# Design review of a nanobody against a Bacillaceae PH domain

This site on a pleckstrin homology (PH) domain-containing protein from Bacillaceae posed a mixed chemical problem. A binder had to cover aromatic and aliphatic side chains, pair with the backbone of an exposed strand, and accommodate the polar groups where that strand lay beside a loop and a helix.

Target sequence: MDWIAIQPYIKVHRKVDGTEQIRLEDKRYLYMYPNKIVSKYHEFSIQDVLDITYKPYGENVGLLYLHTNGGTYSFTVENSPHAFIDAFKARK

Starting nanobody (VHH): DVQLVESGGGLVQAGGSLRLSCAASGFTSGIYVDYWGRQAPGKGREWVSGIVWDTGDTAYASSVKGRFTISRDNAKNTLYLQMNNLKPEDTALYYCAKSPGAVVATLAGNEYDYWGQGTQVTVSS

Predicted complex (target, then binder):
């Protein structure tokens, strides 16, 4: 199945190395297909995704929210996600 | 300096084939979405095909699906577009791009994308 849209997000981890905490960033992707949105750990049927919203807290940095029947999931994004959100809205 | 250089364009009769190449250099490590776009004379840019670096997942515009194949050679840092069964409506300037951000299969180009200058493909009837 061809993807329709892709949105990068980051997952931040903290690792203790001796006396210091080190901030590690993993780059991951949300994939939008005709019938689902897929992350590394979750798969959401499009029917179960009620809305996708974005709350900025810096220049092109913020939180993308997937509002689903099973709860709200947040993803830290470092690029504006409105192309991804618009693709979702075009599917509804 | 980051650079994308397309090659492999030319004049071909309808029904023919061409393979486009896009050589990338100067890019830092990272995960990108590589894609081809095209622009016909007097028309806007059209997204053609894309491939995700880390998964190899591909996507195609409906107008080219089944005729065009996107691929990559990671060792050569080169993106390819194999174009078969070419039609006059495929005539366009073809360009490659790398996106570090969001990519939508129906949109050709974002302000964050790196772009090549393009290679001309002309398909005669």
């Amino acid at each position: 199945m061809d993807w329709i849209a892709i949105q990068p997000y980051i997952k931040v981890h903290r690792k203790v190395d001796g006396t210091e905490q080190i901030r590690l960033e993993d780059k991951r992707y949300l994939y939008m297909y005709p019938n689902k949105i897929v992350s590394k750990y979750h798969e959401f049927s499009i029917q179960d995704v009620l809305d996708i919203t974005y709350k900025p807290y810096g220049e092109n940095v913020g939180l993308l929210y997937l509002h689903t029947n099973g709860g709200t999931y947040s993803f830290t994004v470092e690029n504006s996600p409105h192309a991804f959100i618009d693709a979702f809205k075009a599917r509804k | 300096d980051v650079q994308l250089v397309e090659s492999g364009g030319g004049l071909v009769q309808a029904g023919g084939s061409l393979r486009l190449s896009c050589a990338a250099s100067g890019f830092t490590s990272g995960i990108y979405v590589d894609y081809w776009g095209r622009q016909a004379p007097g028309k806007g840019r059209e997204w053609v095909s894309g491939i995700v670096w880390d998964t190899g997942d591909t996507a195609y515009a409906s107008s080219v699906k089944g005729r065009f194949t996107i691929s990559r050679d990671n060792a050569k840092n080169t993106l390819y577009l194999q174009m078969n069964n070419l039609k006059p409506e495929d005539t366009a300037l073809y360009y490659c791009a790398k996106s570090p951000g969001a990519v939508v299969a129906t949109l050709a180009g974002n302000e964050y994308d790196y772009w090549g200058q393009g290679t001309q493909v002309t398909v005669s009837s």

All structures and binding outcomes here were computed by a predictive model, not measured. Residues are numbered sequentially along each chain, not by an antibody scheme.

In the starting model, the binder's CDR3 residues Val103 and Ala105 made backbone hydrogen bonds with target Ile6 and Ile4, while Val104 rested on the target helix. Binder Trp47, Ala59, Val103 and Ala105 gathered around target Trp3, and binder Tyr60 and Lys65 held target Asp2. Each candidate was made from, and compared with, the best design up to that point, called the current lead.

## The flanks of CDR3

Carrying Leu107 to Arg, the binder was essentially unchanged in predicted binding, and the starting design remained the current lead. Leucine had made no lasting contact, and arginine only grazed Ala83 and Asp86 on the target helix. Opposite charges came close, but no salt bridge formed.

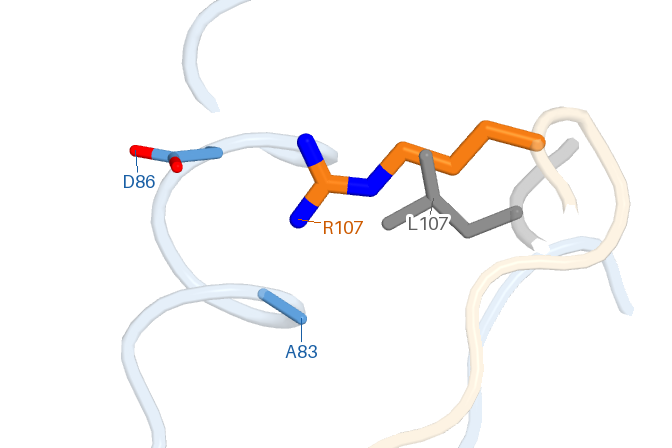
Binder Leu107 to Arg beside target Ala83 and Asp86, with the old side chain in gray, the new one in orange and target residues in blue. Throughout, dashed lines are the polar contacts of just the one model drawn; the text counts only contacts that most of the models share.

With Pro100 to Gly installed, the candidate was predicted to be a superior binder and became the current lead. Both residues only brushed target Pro8 and Asn79, but contacts shifted in CDR1: binder Tyr32 settled against target Pro8 and Tyr29, while binder Ile31 left Tyr29. Proline restricts the backbone, so removing it may have let the loops seat better.

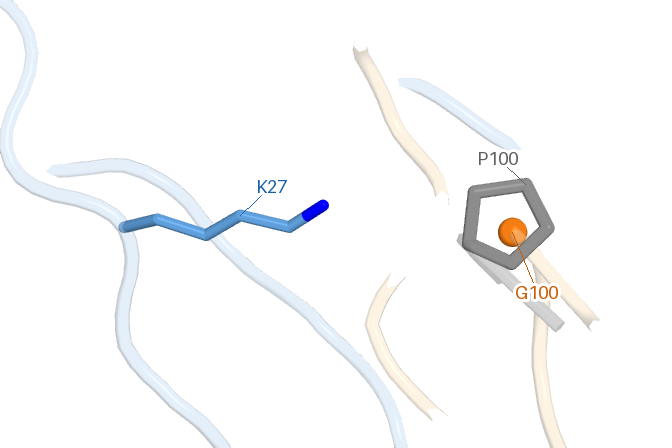
Binder Pro100 to Gly, with target Lys27.

As for Gly100 to Arg, the candidate bound about as well as before in the model, and glycine stayed. Arginine kept the same faint contact with target Pro8 and Asn79. Tolerance of so large a residue suggested that the earlier gain owed more to losing proline than to the smallness of glycine.

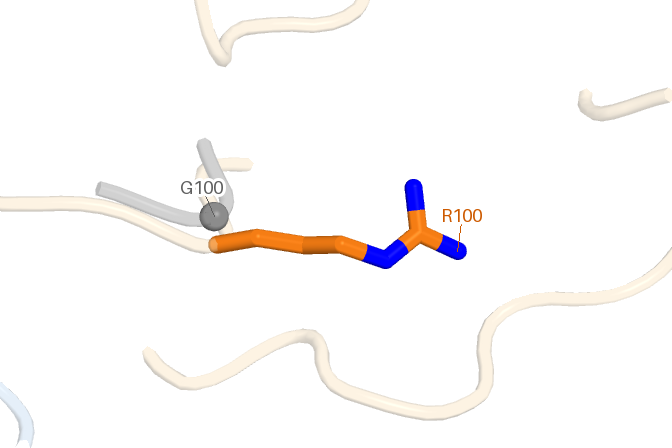
Binder Gly100 to Arg, with no target residue near enough to draw.

## CDR1 and CDR2 against the target's strands

When Tyr32 was changed to Glu, predicted binding suffered severely, and the change was dropped. The tyrosine had lain against target Ile6, Pro8, Lys27 and Tyr29, whereas the glutamate variant could not be placed reliably on the target. A carboxylate was probably a poor substitute for a ring on this largely nonpolar patch, even with a lysine nearby.

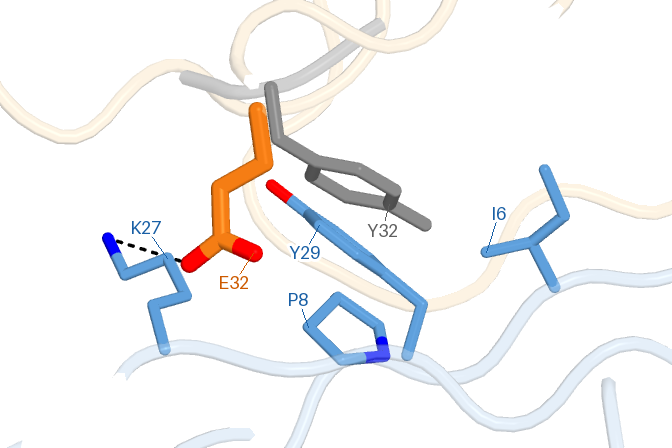
Binder Tyr32 to Glu, with target Ile6, Pro8, Lys27 and Tyr29.

Carrying Asp54 to Ala, the binder was computed to be level with the current lead, which was retained. The CDR2 aspartate had formed a hydrogen bond with target Tyr29, a residue that alanine scarcely reached. That bond apparently added little, as often happens when water can satisfy the same polar groups.

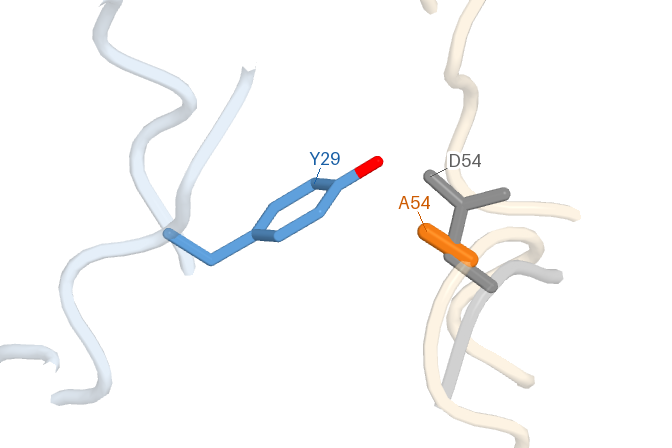
Binder Asp54 to Ala, with target Tyr29.

With Ser29 to Phe and Thr58 to Met installed together, the candidate proved an inferior binder in the model and was set aside. Binder Ser29 had made no consistent contact, and Thr58 had only skimmed target Asp2 and Trp3. The variant yielded no trustworthy arrangement of the complex, and this candidate alone could not show which change was responsible.

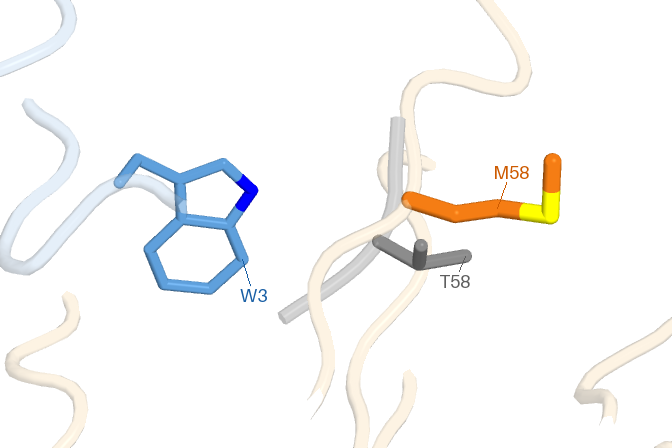
Binder Thr58 to Met, with target Trp3.

As for Ile31 to Asp combined with Tyr32 to Ile, the candidate was predicted to bind worse, and neither change was kept. Binder Ile31 had been marginally in touch with target Lys27, while Tyr32 had covered target Ile6, Pro8, Lys27 and Tyr29. The variant's placement was uncertain. Losing the broad ring was a plausible cause, but its effect could not be separated from that of the added charge.

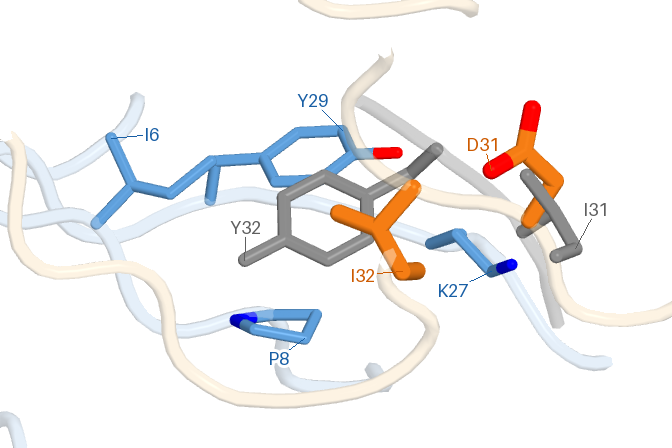
Binder Ile31 to Asp and Tyr32 to Ile, with target Ile6, Pro8, Lys27 and Tyr29.

On changing Val52 to Asn, modelled binding suffered greatly, so valine stayed. This CDR2 residue had nestled against target Tyr29 and Tyr31, and with asparagine no dependable binding geometry emerged. The two side chains are similar in size, which pointed to polarity: an amide would probably shed water here without finding good hydrogen-bond partners.

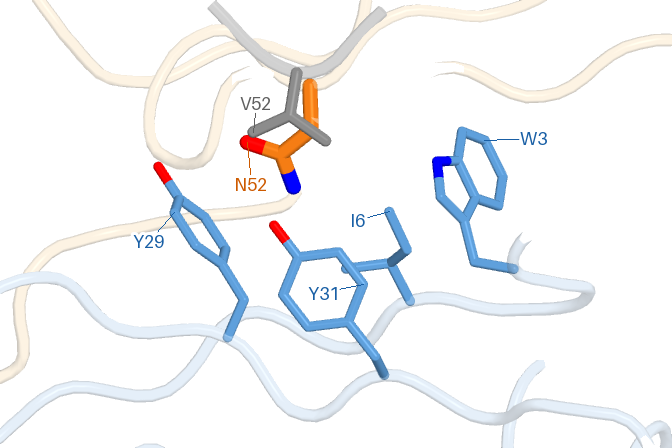
Binder Val52 to Asn, laid onto the earlier design's pose, with target Trp3, Ile6, Tyr29 and Tyr31.

## Around target Trp3

Carrying Val103 to Met, the binder was impaired in predicted binding, and the current lead stood. Methionine preserved both the contact with target Trp3 and the backbone hydrogen bond with target Ile6, but binder Val52 lost target Tyr31 and picked up Ile6. The longer side chain may have disturbed neighbouring packing, and the beta-branched valine may also have better suited strand pairing.

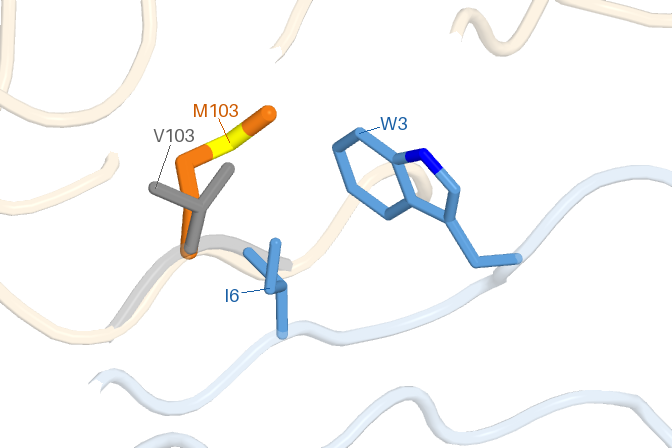
Binder Val103 to Met, with target Trp3 and Ile6.

With Thr58 to Met and Thr106 to Ser installed, the candidate was computed to be a superior binder, and both changes entered the current lead. Methionine, like threonine, only skimmed target Asp2 and Trp3, and neither residue at binder position 106 held any steady contact. The contacts did not explain the gain.

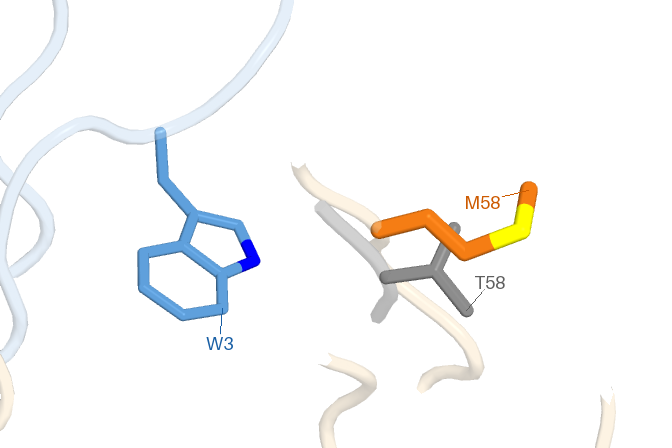
Binder Thr58 to Met, beside target Trp3.

As for returning Met58 to Thr, the candidate was predicted to bind about as well as before, so the current lead kept methionine. Contact with target Asp2 and Trp3 remained slight. This reversal isolated Thr106 to Ser as the likely source of the preceding gain, perhaps through the shape of CDR3. It also cast suspicion on Ser29 to Phe in the earlier pair, although that change was never tried alone.

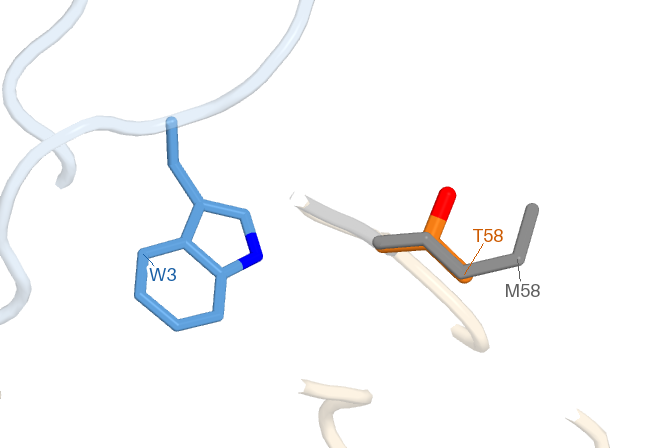
Binder Met58 to Thr, with target Trp3.

## Around target Pro8 and Asn79

When Tyr32 was changed to Phe, predicted binding fell sharply, and tyrosine was retained. Phenylalanine lay against the same target residues, Ile6, Pro8 and Tyr29, and binder Tyr112 even gained a hydrogen bond to the backbone of target Ser80. These contacts did not account for the loss, but since only the hydroxyl had been removed, a polar role for that group seemed likely.

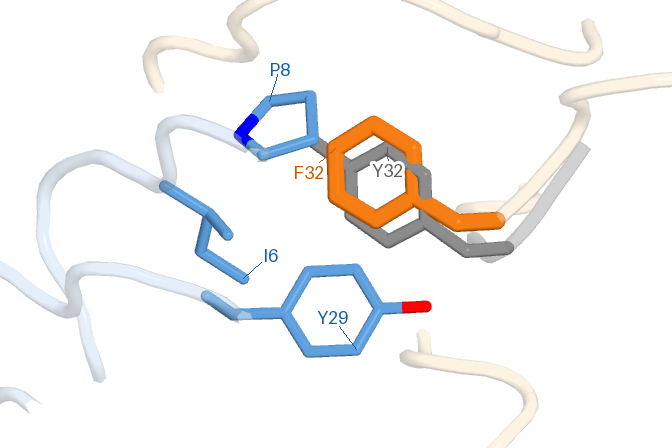
Binder Tyr32 to Phe, with target Ile6, Pro8 and Tyr29.

Carrying Gly101 to Asp, the binder was heavily impaired in modelled binding, and the change was discarded. Glycine had sat lightly against target Ile6, Pro8 and Asn79, and the variant could not be positioned with confidence. There may have been no room for a charged side chain, or the loop may have needed a backbone shape that glycine adopts most easily.

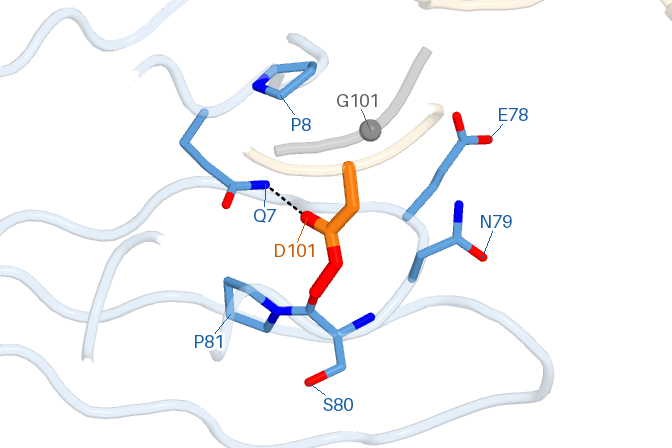
Binder Gly101 to Asp, with target Gln7, Pro8, Glu78, Asn79, Ser80 and Pro81.

With Ala102 to Thr installed, the candidate proved a superior binder in the prediction and became the current lead. Alanine had made only glancing contact with target Ile6, Gln7, Pro8, Asn79, Ala83 and Phe84. Threonine formed hydrogen bonds with Gln7 and Asn79 and pressed against Ala83 and Phe84. Its hydroxyl and methyl groups seemed to match the polar and nonpolar sides of this pocket, outweighing the contact that binder Val104 lost with target Ala87.

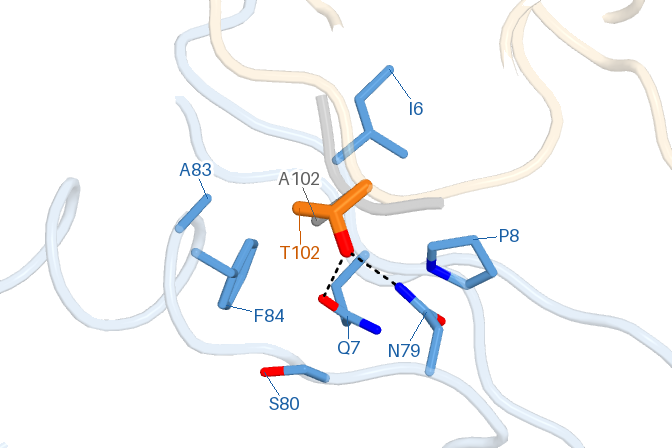
Binder Ala102 to Thr, with target Ile6, Gln7, Pro8, Asn79, Ser80, Ala83 and Phe84.

## The rim of the interface

As for Trp53 to Ile, the candidate ended up binding better in the model and took over as the current lead. Neither side chain at this CDR2 position engaged the target consistently, and a backbone hydrogen bond from binder Gly30 to target Lys27 disappeared. The contacts offered no reason for the gain, though an indirect effect on the adjacent binder Val52 was conceivable.

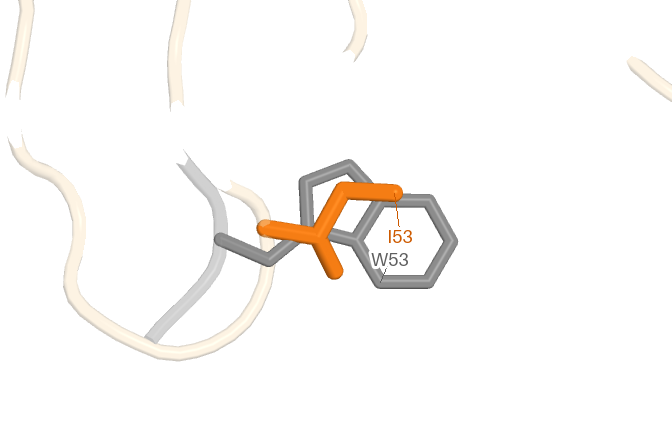
Binder Trp53 to Ile, with no target residue close enough to show.

On changing Gly100 to Asn, predicted binding was essentially unaffected, and glycine was kept. Glycine had brushed target Pro8 and Lys27, while asparagine brushed only Pro8. As with arginine, the result fitted a position that accepted varied side chains once proline was gone.

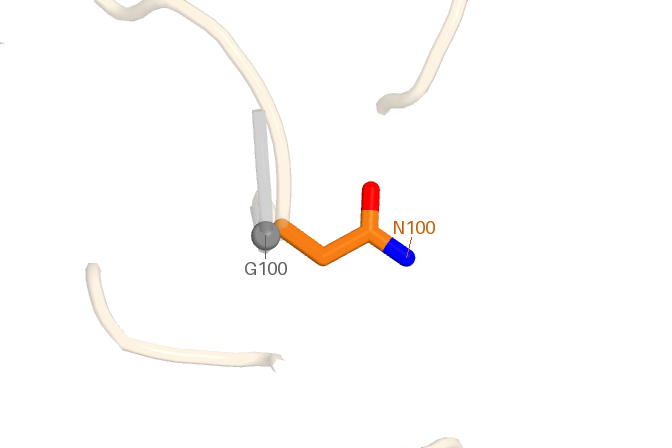
Binder Gly100 to Asn, with no target residue within drawing range.

## The interface as a whole

The best design overall carried Trp53 to Ile, Thr58 to Met, Pro100 to Gly, Ala102 to Thr and Thr106 to Ser. It was predicted to bind far better than the starting nanobody, and its interface was modelled with confidence.

Final sequence: DVQLVESGGGLVQAGGSLRLSCAASGFTSGIYVDYWGRQAPGKGREWVSGIVIDTGDMAYASSVKGRFTISRDNAKNTLYLQMNNLKPEDTALYYCAKSGGTVVASLAGNEYDYWGQGTQVTVSS

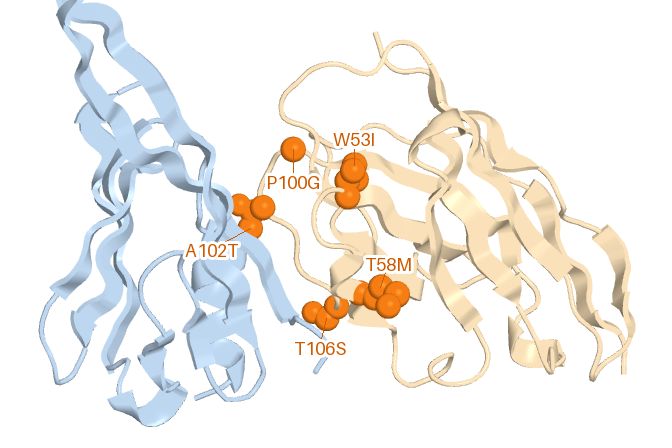
The whole final complex, with the target in pale blue, the binder in pale orange and the side chains that differ from the start as orange spheres.

In this complex, binder Val103 and Ala105 still paired with the target strand. They also enclosed target Trp3 together with binder Trp47, Val52 and Ala59, while binder Asp57 added a backbone hydrogen bond to it. Target Asp2 kept its hydrogen bond with the backbone of binder Tyr60 and its salt bridge with Lys65. Of these binder positions, only 52 and 103 were varied, so the case for preserving the rest lay in their modelled contacts alone.

The predictions favored tyrosine at binder position 32, with its ring over target Ile6, Pro8 and Tyr29. In the final model it also formed a hydrogen bond to the backbone of Ile6, a plausible reason why phenylalanine could not replace it. They favored compact, nonpolar valines at 52 and 103, glycine at 101, and threonine at 102, where one small side chain could serve both the target's amides and its helix. Isoleucine at 53 and serine at 106 were preferred for reasons the contacts did not reveal, while positions 54, 58 and 107 were indifferent to the changes tried.

The predictions argued against proline at 100, added length at 103, an amide at 52, a carboxylate at 32 or 101, and loss of the Tyr32 hydroxyl. Overall, they favored a binder that kept the strand pairing, covered the target's aromatic residues with closely fitting side chains, and brought polar groups into the core of the interface only where a partner was available.